# Fitting an antibody Fv to a bacterial family 13 glycoside hydrolase

An arginine on one of the target's strands stood out at this site: the starting antibody met it with acidic side chains from both the heavy chain (HC) and the light chain (LC). The target was a bacterial family 13 glycoside hydrolase, or possibly one domain of it.

Target sequence: MDKLQLNGNGKGRYSAKSMAKPINFLCIAPEAQEVCVIGDFNEWNGNSHAMNRQFDGSWSTQIDLPHGHHRYQFLIDGKPSLDPSANGVVRNEQNQRVSLIAVS

Starting Fv: VH: EVQLVQSGAEVKKPGASVKVSCKASGYNFYQFIMHWVRQAPGQGLEWIGGIDLVKGETFYRRKFQGRVTMTADTSTSTVYMELSSLRSEDTAVYYCARSETVPWDFDYWGQGTLVTVSS VL: DVQVTQSPSSLSASVGDRVTITCRSSESVRNEYDFDVLSWYLHKPGKAPQLLIYEASFRASGVPDRFSGSGSGTDFTLTISSLQPEDFATYYCQQSRGRTATFGQGTKVEIK

Computed backbone of the complex, before any changes:
């Protein structure tokens, strides 16, 4: 319900900015016990976006992301890992490689 | 604890084929590219090609196109390189090596497999 | 394909010497993500090659501080600030722009 715009009273908090788009993340890690995705969008918090294990050994989740570039990684049993399907790779402030997704 | 363990040395005659294996452990096999690099006696390192384990795609240096096939068995985390129509100049130590999908720095290597091609 | 050429092909040095090896590419090795995709390896007979430097200037895990890389675009340098007995080996640069990998011809560093 946070998509409502309130005309006339000035208290609506959503700007005219574009809505976030649903982005699917997929990680193939059949031997992992836990996989999550961390990134700019969740302050790199390992507890925010756990992925769901599928029968085929893949892990998936969907995250609504606004337009722009987002840096992220998978945590596979607590170990950071790049997304091989990412649009690109960049370095973070700790000089570590992270994946990059472009949401248009 | 990343390990790449290759199959043992091979001796082949000209015109034969050789299939070298590389068993990976200690990391998520599906997130990397496995490459093959060789070194002939007295020569430098030469990249042969690789297999992208995420997409199942192979890519080969043009020199080896038509003679090399790279495959994977995901159930055993093993990559294979088969080189056909062997010549004496194919005598070399063959290494498997891992990289991220971008960029390709080869951070872990197998111990090497000597392939000798002689009459 | 992008060609890479090392200089010198060999050199003799003593323990404690500063050693400089250059690598020149025929085209820029900067990729679409703005990385100089140039790596340096150490290789000793009977052993697998060892990654020393990636992306021109970053030291790989466990590589001593005496190894450093510099350069951009087409011209790159590996420097060993104070050569140690275990550093006598052959060194290779390698580029990977455009989904190919090309190694330089190697530089053999020998004891004087």
């Amino acid at each position: 319900m946070d998509k409502l715009q309130l005309n006339g009273n000035g208290k609506g908090r959503y700007s005219a900015k574009s809505m976030a788009k649903p982005i699917n993340f997929l990680c193939i890690a059949p031997e992992a016990q836990e996989v999550c995705v961390i990134g700019d969008f969740n302050e790199w918090n390992g507890n925010s976006h756990a992925m769901n294990r599928q029968f085929d050994g893949s892990w998936s989740t969907q995250i609504d992301l606004p337009h722009g570039h987002h840096r992220y990684q998978f945590l596979i049993d607590g170990k950071p890992s790049l997304d091989p399907s990412a649009n690109g790779v960049v370095r973070n402030e700790q000089n570590q490689r992270v994946s990059l997704i472009a949401v248009s | 604890e990343v390990q790449l363990v290759q199959s043992g040395a091979e001796v082949k005659k000209p015109g034969a084929s050789v299939k070298v294996s590389c068993k990976a452990s200690g990391y998520n096999f599906y997130q990397f590219i496995m490459h093959w690099v060789r070194q002939a006696p007295g020569q430098g390192l030469e990249w042969i090609g690789g297999i992208d384990l995420v997409k199942g795609e192979t890519f080969y240096r043009r020199k080896f196109q038509g003679r090399v096939t790279m495959t994977a068995d995901t159930s055993t985390s093993t990559v294979y390189m088969e080189l056909s129509s062997l010549r004496s100049e194919d005598t070399a130590v063959y290494y498997c090596a891992r990289s991220e999908t971008v960029p390709w720095d080869f951070d872990y290597w197998g111990q090497g497999t000597l392939v000798t091609v002689s009459s | 394909d992008v060609q890479v050429t090392q200089s010198p092909s060999s050199l003799s040095a003593s323990v404690g010497d500063r050693v400089t090896i250059t690598c020149r590419s025929s085209e820029s090795v900067r990729n679409e993500y703005d990385f100089d995709v140039l790596s340096w390896y150490l290789h000793k007979p009977g052993k697998a090659p060892q990654l020393l430097i990636y992306e021109a200037s970053f030291r790989a895990s466990g590589v001593p501080d005496r190894f450093s890389g510099s350069g951009s675009g087409t011209d790159f340098t590996l420097t060993i600030s104070s050569l140690q007995p275990e550093d006598f080996a052959t060194y290779y640069c390698q580029q990977s722009r455009g989904r190919t990998a090309t190694f330089g011809q190697g530089t053999k560093v020998e004891i004087k």

All structures and outcomes here were computed, and none was tested experimentally. Numbering is sequential along each chain, and residues without an HC or LC label belong to the target.

That arginine, Arg97, formed salt bridges with HC Asp105 and LC Glu55, and the latter also reached Arg91. Elsewhere, the HC loops covered Ile28, Leu82 and Pro84. Each candidate was made from the current lead, the best design up to that point.

## 1. HC D105Q

HC D105Q was predicted to be deleterious. HC Asp105, in CDR-H3, had paired with Arg97, and the mutant could not be placed reliably on the target. Glutamine can hydrogen bond but carries no charge, so the missing ion pair was the likely cause.

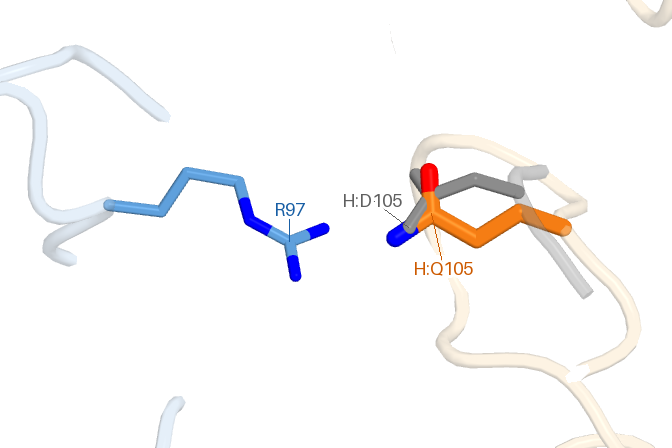
HC D105Q beside Arg97, with the old side chain gray, the new one orange and the target blue. These views use one predicted model apiece and draw its polar contacts as dashes; the text follows the consensus of the predictions, so the two can differ.

## 2. HC Y30V + HC E100I + HC D105Y

Predicted affinity fell sharply with HC Y30V + HC E100I + HC D105Y. HC Tyr30 had rested against Ile28 and Pro30, HC Glu100 against Leu82, and HC Asp105 had paired with Arg97. No dependable pose emerged. Stripping negative charge from CDR-H3 plausibly hurt, though the mutations could not be judged separately.

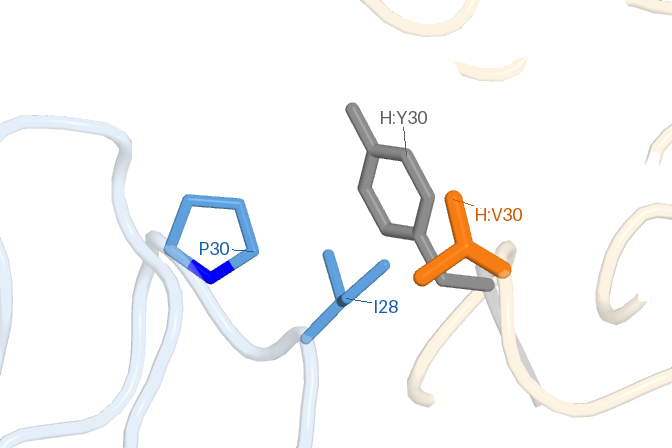
HC Y30V with Ile28 and Pro30, the variant overlaid on the earlier pose.

## 3. HC Q31V + LC Y33N + LC F58Y

HC Q31V + LC Y33N + LC F58Y gave a far poorer predicted binder. HC Gln31 had hydrogen bonded to Ser81 and the Leu82 backbone, LC Tyr33 had lain along Asn87 and Gly88, and LC Phe58 had touched Arg91 and Asn95. Valine lacks a polar group and asparagine lacks a ring, but the uncertain pose left the cause open.

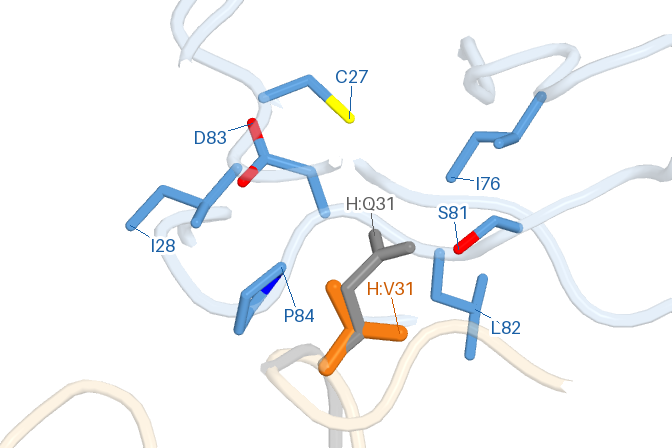
HC Q31V among target residues including Ile76, Ser81, Leu82 and Pro84.

## 4. HC E100L

HC E100L was predicted to destabilize the complex severely. HC Glu100 had leaned on Leu82, which should suit leucine too, yet the mutant had no trustworthy pose. That contact did not explain the result. The carboxylate may have offered general charge complementarity near Arg97 or helped shape CDR-H3.

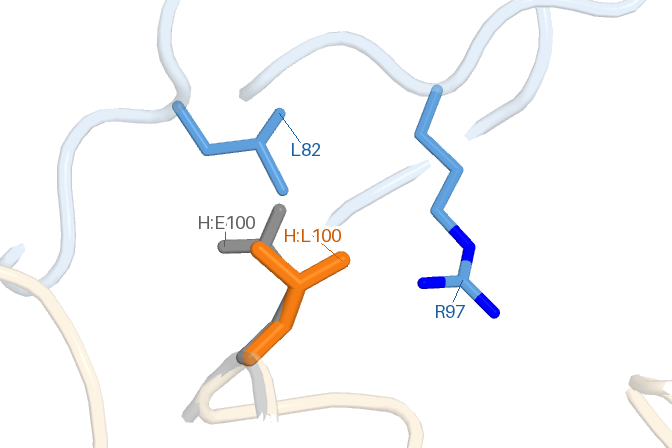
HC E100L with Leu82 and Arg97, the variant superposed on the earlier pose.

## 5. LC F58Y

LC F58Y was predicted to be neutral and was not kept. The CDR-L2 ring still lay against Arg91, although it no longer contacted Asn95. Apparently the hydroxyl was tolerated and the Asn95 contact mattered little.

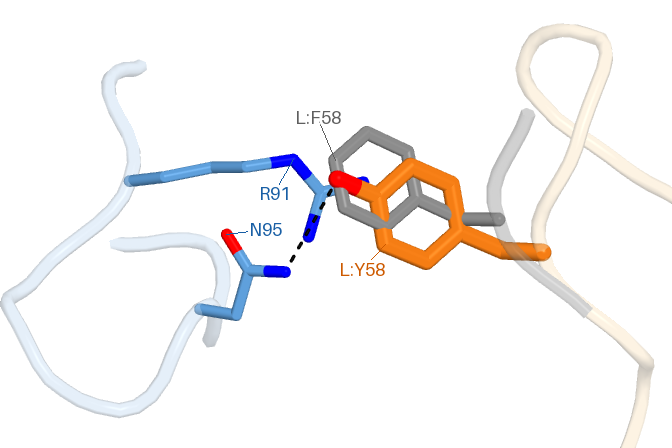
LC F58Y beside Arg91 and Asn95.

## 6. HC N28M + HC E100L + LC Y54D

HC N28M + HC E100L + LC Y54D was expected to hurt badly. HC Asn28 had hydrogen bonded to the Ile28 backbone, HC Glu100 had touched Leu82, and framework residue LC Tyr54 had flanked Arg97. The new contacts could not be assigned. Since HC E100L was very damaging alone, little could be learned about its companions.

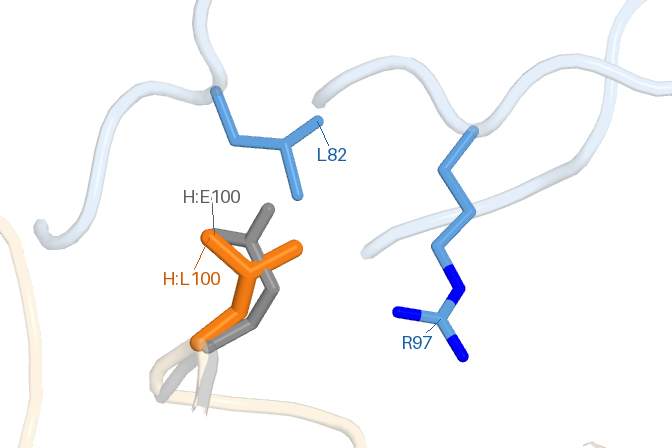
HC E100L near Leu82 and Arg97, with this variant laid over the earlier pose.

## 7. HC Y30F

Predicted affinity decreased with HC Y30F. In CDR-H1, HC Tyr30 had packed against Ile28 and Pro30. Phenylalanine removes only the hydroxyl, which had no identified hydrogen bond to the target, yet the pose became uncertain. The contacts offered no explanation.

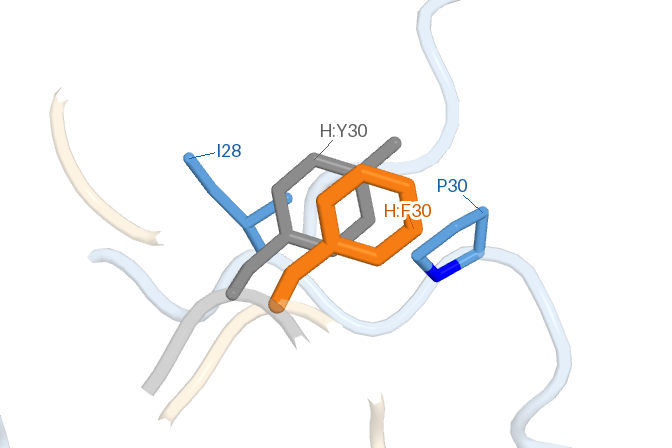
HC Y30F next to Ile28 and Pro30.

## 8. HC Q31W + HC E100I + LC E55Y

HC Q31W + HC E100I + LC E55Y was predicted to be strongly deleterious, so the starting Fv remained the current lead. The mutations put a bulky ring where HC Gln31 had bonded to Ser81, removed the acid beside Leu82, and took away the LC partner of Arg91 and Arg97. With no reliable pose, crowding and lost charge were both possible causes.

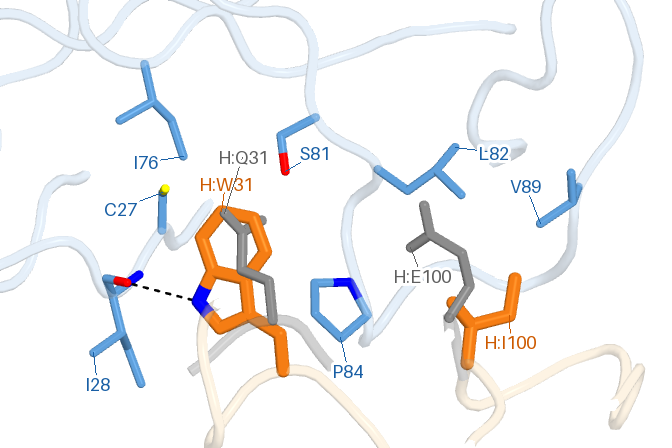
HC Q31W + HC E100I with target residues including Ile76, Ser81, Leu82 and Val89.

## 9. HC W104I

HC W104I was predicted to stabilize the complex greatly and became the current lead. HC Trp104, in CDR-H3, had made no consistent target contact, and isoleucine only grazed Val89 and Arg97.

The larger changes lay elsewhere. HC Ile33 gained packing against Pro84, HC Asp52 hydrogen bonded to Ser85, and HC Val54 exchanged Pro84 for Leu26. Meanwhile, HC Asn28 lost Ala29 and HC Gln31 lost Pro84. The smaller side chain may have let the HC loops settle differently, a reason to look beyond direct contacts when choosing positions.

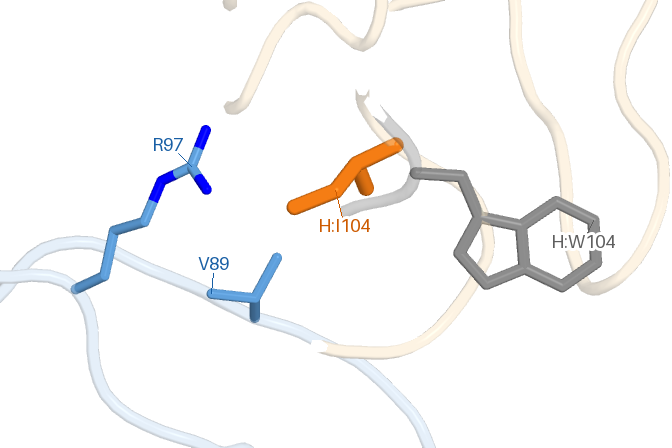
HC W104I with Val89 and Arg97, the old binder overlaid on the new pose.

## 10. HC Y30R + HC D105Y + LC Y33F

HC Y30R + HC D105Y + LC Y33F made a much poorer predicted binder. In the current lead, HC Tyr30 touched Ile28, HC Asp105 paired with Arg97, and LC Tyr33 lay against His69, Val90 and Leu100. The mutant's placement was unresolved. Losing the acid fitted the result of candidate 1, and a charge beside nonpolar Ile28 may have added to the cost.

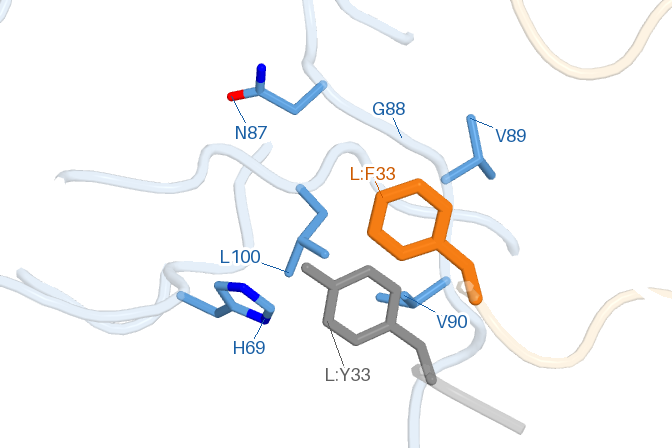
LC Y33F with target residues including His69, Asn87, Val90 and Leu100.

## 11. HC T101N + HC D105E + LC F58L

Predicted affinity increased with HC T101N + HC D105E + LC F58L, and all were carried forward. HC Thr101 had touched Leu82 and Val89 and bonded to the Asp83 backbone. Asparagine hydrogen bonded to the backbone of Asp83, Pro84 and Ala86 while contacting Gly88 and Val89. HC Glu105 preserved the Arg97 salt bridge, and LC Leu58 only brushed Arg91, where the ring had packed.

An amide suits exposed backbone because it both donates and accepts hydrogen bonds, but no mutation here was tested alone.

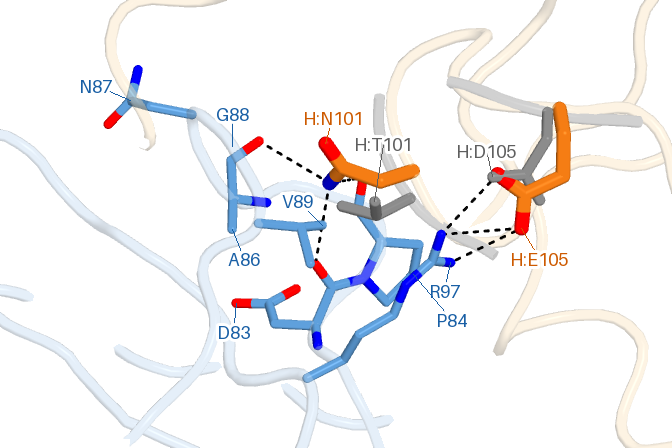
HC T101N + HC D105E with target residues including Asp83, Pro84, Ala86 and Arg97.

## 12. HC Y30F + HC Q31S + LC Y33G

HC Y30F + HC Q31S + LC Y33G was predicted to be beneficial and became the current lead. HC Phe30 kept Ile28 and added Pro30. HC Ser31 made only glancing contacts, giving up glutamine's bond to the Leu82 backbone. LC Gly33 shed tyrosine's contacts with Asn87, Gly88, Val90 and Leu100, while neighbouring LC Asp34 gained a hydrogen bond to the Arg91 backbone.

Glycine may have freed CDR-L1 to adjust. HC Y30F had been unfavorable alone, so either its effect depended on context or its companions outweighed it.

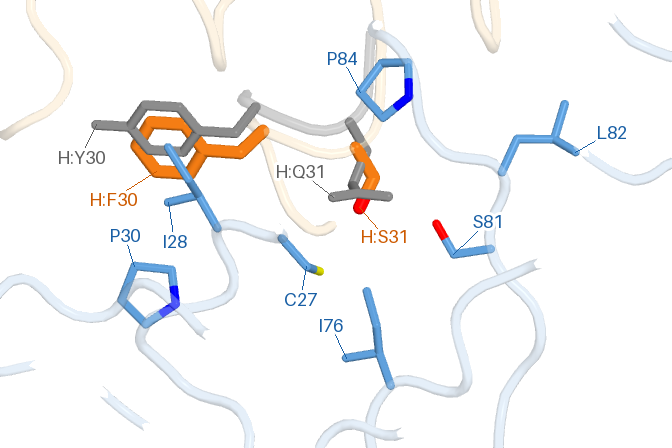
HC Q31S + HC Y30F with target residues including Ile28, Pro30, Ile76 and Ser81.

## 13. HC I33L + HC K55E + LC E55R

HC I33L + HC K55E + LC E55R was predicted to destabilize the complex heavily. HC Ile33 had contacted Pro84, HC Lys55 had contacted Ser85, and LC Glu55 had bridged Arg91 and Arg97. No convincing pose was found. Repulsion between the new arginine and the target's was a reasonable suspect, though not isolated.

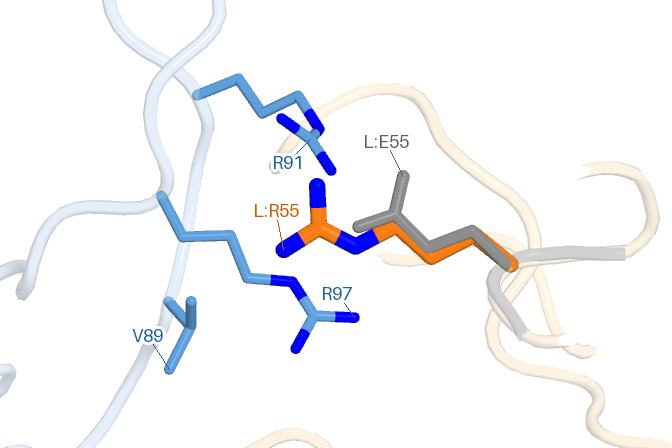
LC E55R with Val89, Arg91 and Arg97, the variant superposed on the earlier pose.

## 14. LC E55D

Predicted affinity dropped steeply with LC E55D. Aspartate still formed salt bridges with Arg91 and Arg97, but its packing moved from Arg97 to Arg91. HC Glu100 lost the Arg97 salt bridge it had in the current lead, LC Tyr54 came away from Arg97, and LC Asp34 lost its bond to the Arg91 backbone. Reaching a shorter acid may have drawn the arginines away from their other partners.

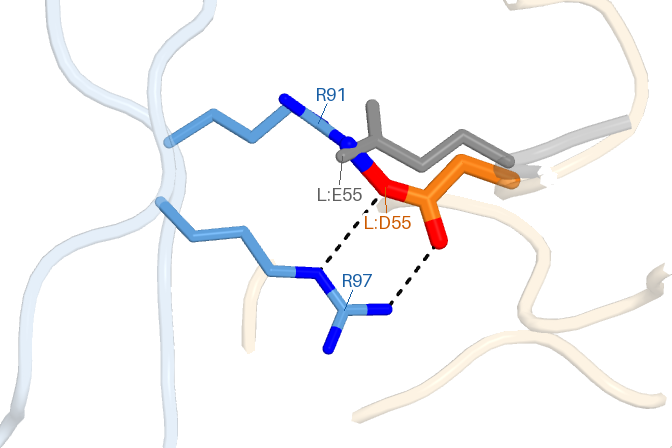
LC E55D beside Arg91 and Arg97.

## 15. HC D52I

HC D52I was expected to help and was kept. In CDR-H2, aspartate's hydrogen bond to Ser85 gave way to isoleucine packing against Pro84 and Ser85. A nonpolar side chain probably suited the proline ring and was easier to bury than a carboxylate.

HC Asn101 also gained contact with Leu82 and a hydrogen bond to Arg97. In exchange, HC Phe30 lost Pro30, LC Phe35 lost Val89, and HC Glu100 lost its Arg97 salt bridge, which was therefore apparently dispensable here.

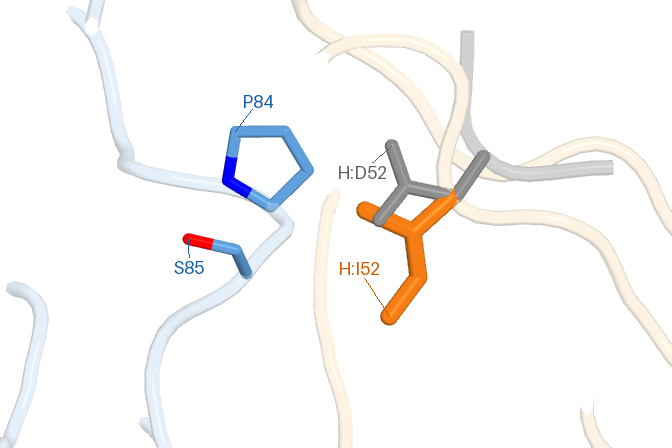
HC D52I beside Pro84 and Ser85.

## The best design and what this target wants

Candidate 15 was the best overall, a far better predicted binder than the start, with a confidently modelled interface. It carried HC Y30F + HC Q31S + HC D52I + HC T101N + HC W104I + HC D105E + LC Y33G + LC F58L.

Final Fv: VH: EVQLVQSGAEVKKPGASVKVSCKASGYNFFSFIMHWVRQAPGQGLEWIGGIILVKGETFYRRKFQGRVTMTADTSTSTVYMELSSLRSEDTAVYYCARSENVPIEFDYWGQGTLVTVSS VL: DVQVTQSPSSLSASVGDRVTITCRSSESVRNEGDFDVLSWYLHKPGKAPQLLIYEASLRASGVPDRFSGSGSGTDFTLTISSLQPEDFATYYCQQSRGRTATFGQGTKVEIK

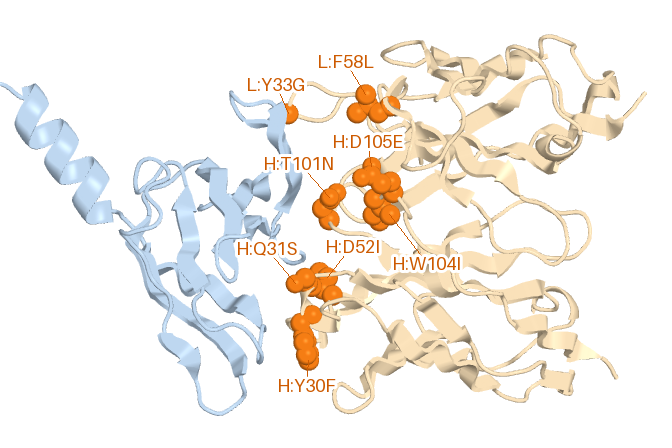
The final complex, with the target pale blue, the binder pale orange and side chains that differ from the start as orange spheres.

The predictions favored acids facing the target's arginines: glutamate specifically at LC 55 for Arg91 and Arg97, and aspartate or glutamate at HC 105 for Arg97. They also favored keeping HC Glu100 beside Leu82.

Nonpolar packing carried much of the remaining modelled interface, with HC Ile33 and HC Ile52 on Pro84, HC Phe30 and HC Val54 on Ile28, and LC Phe35 on Val90 and Arg91. HC Asn28 and LC Asn31 bonded to the backbone of Ile28 and Val89, respectively. Isoleucine was strongly preferred to tryptophan at HC 104, while asparagine at HC 101 and small residues at HC 31 and LC 33 were supported only in combination.

The predictions argued against neutralizing HC 105, making HC 100 aliphatic, or shortening LC Glu55, even to a residue of the same charge.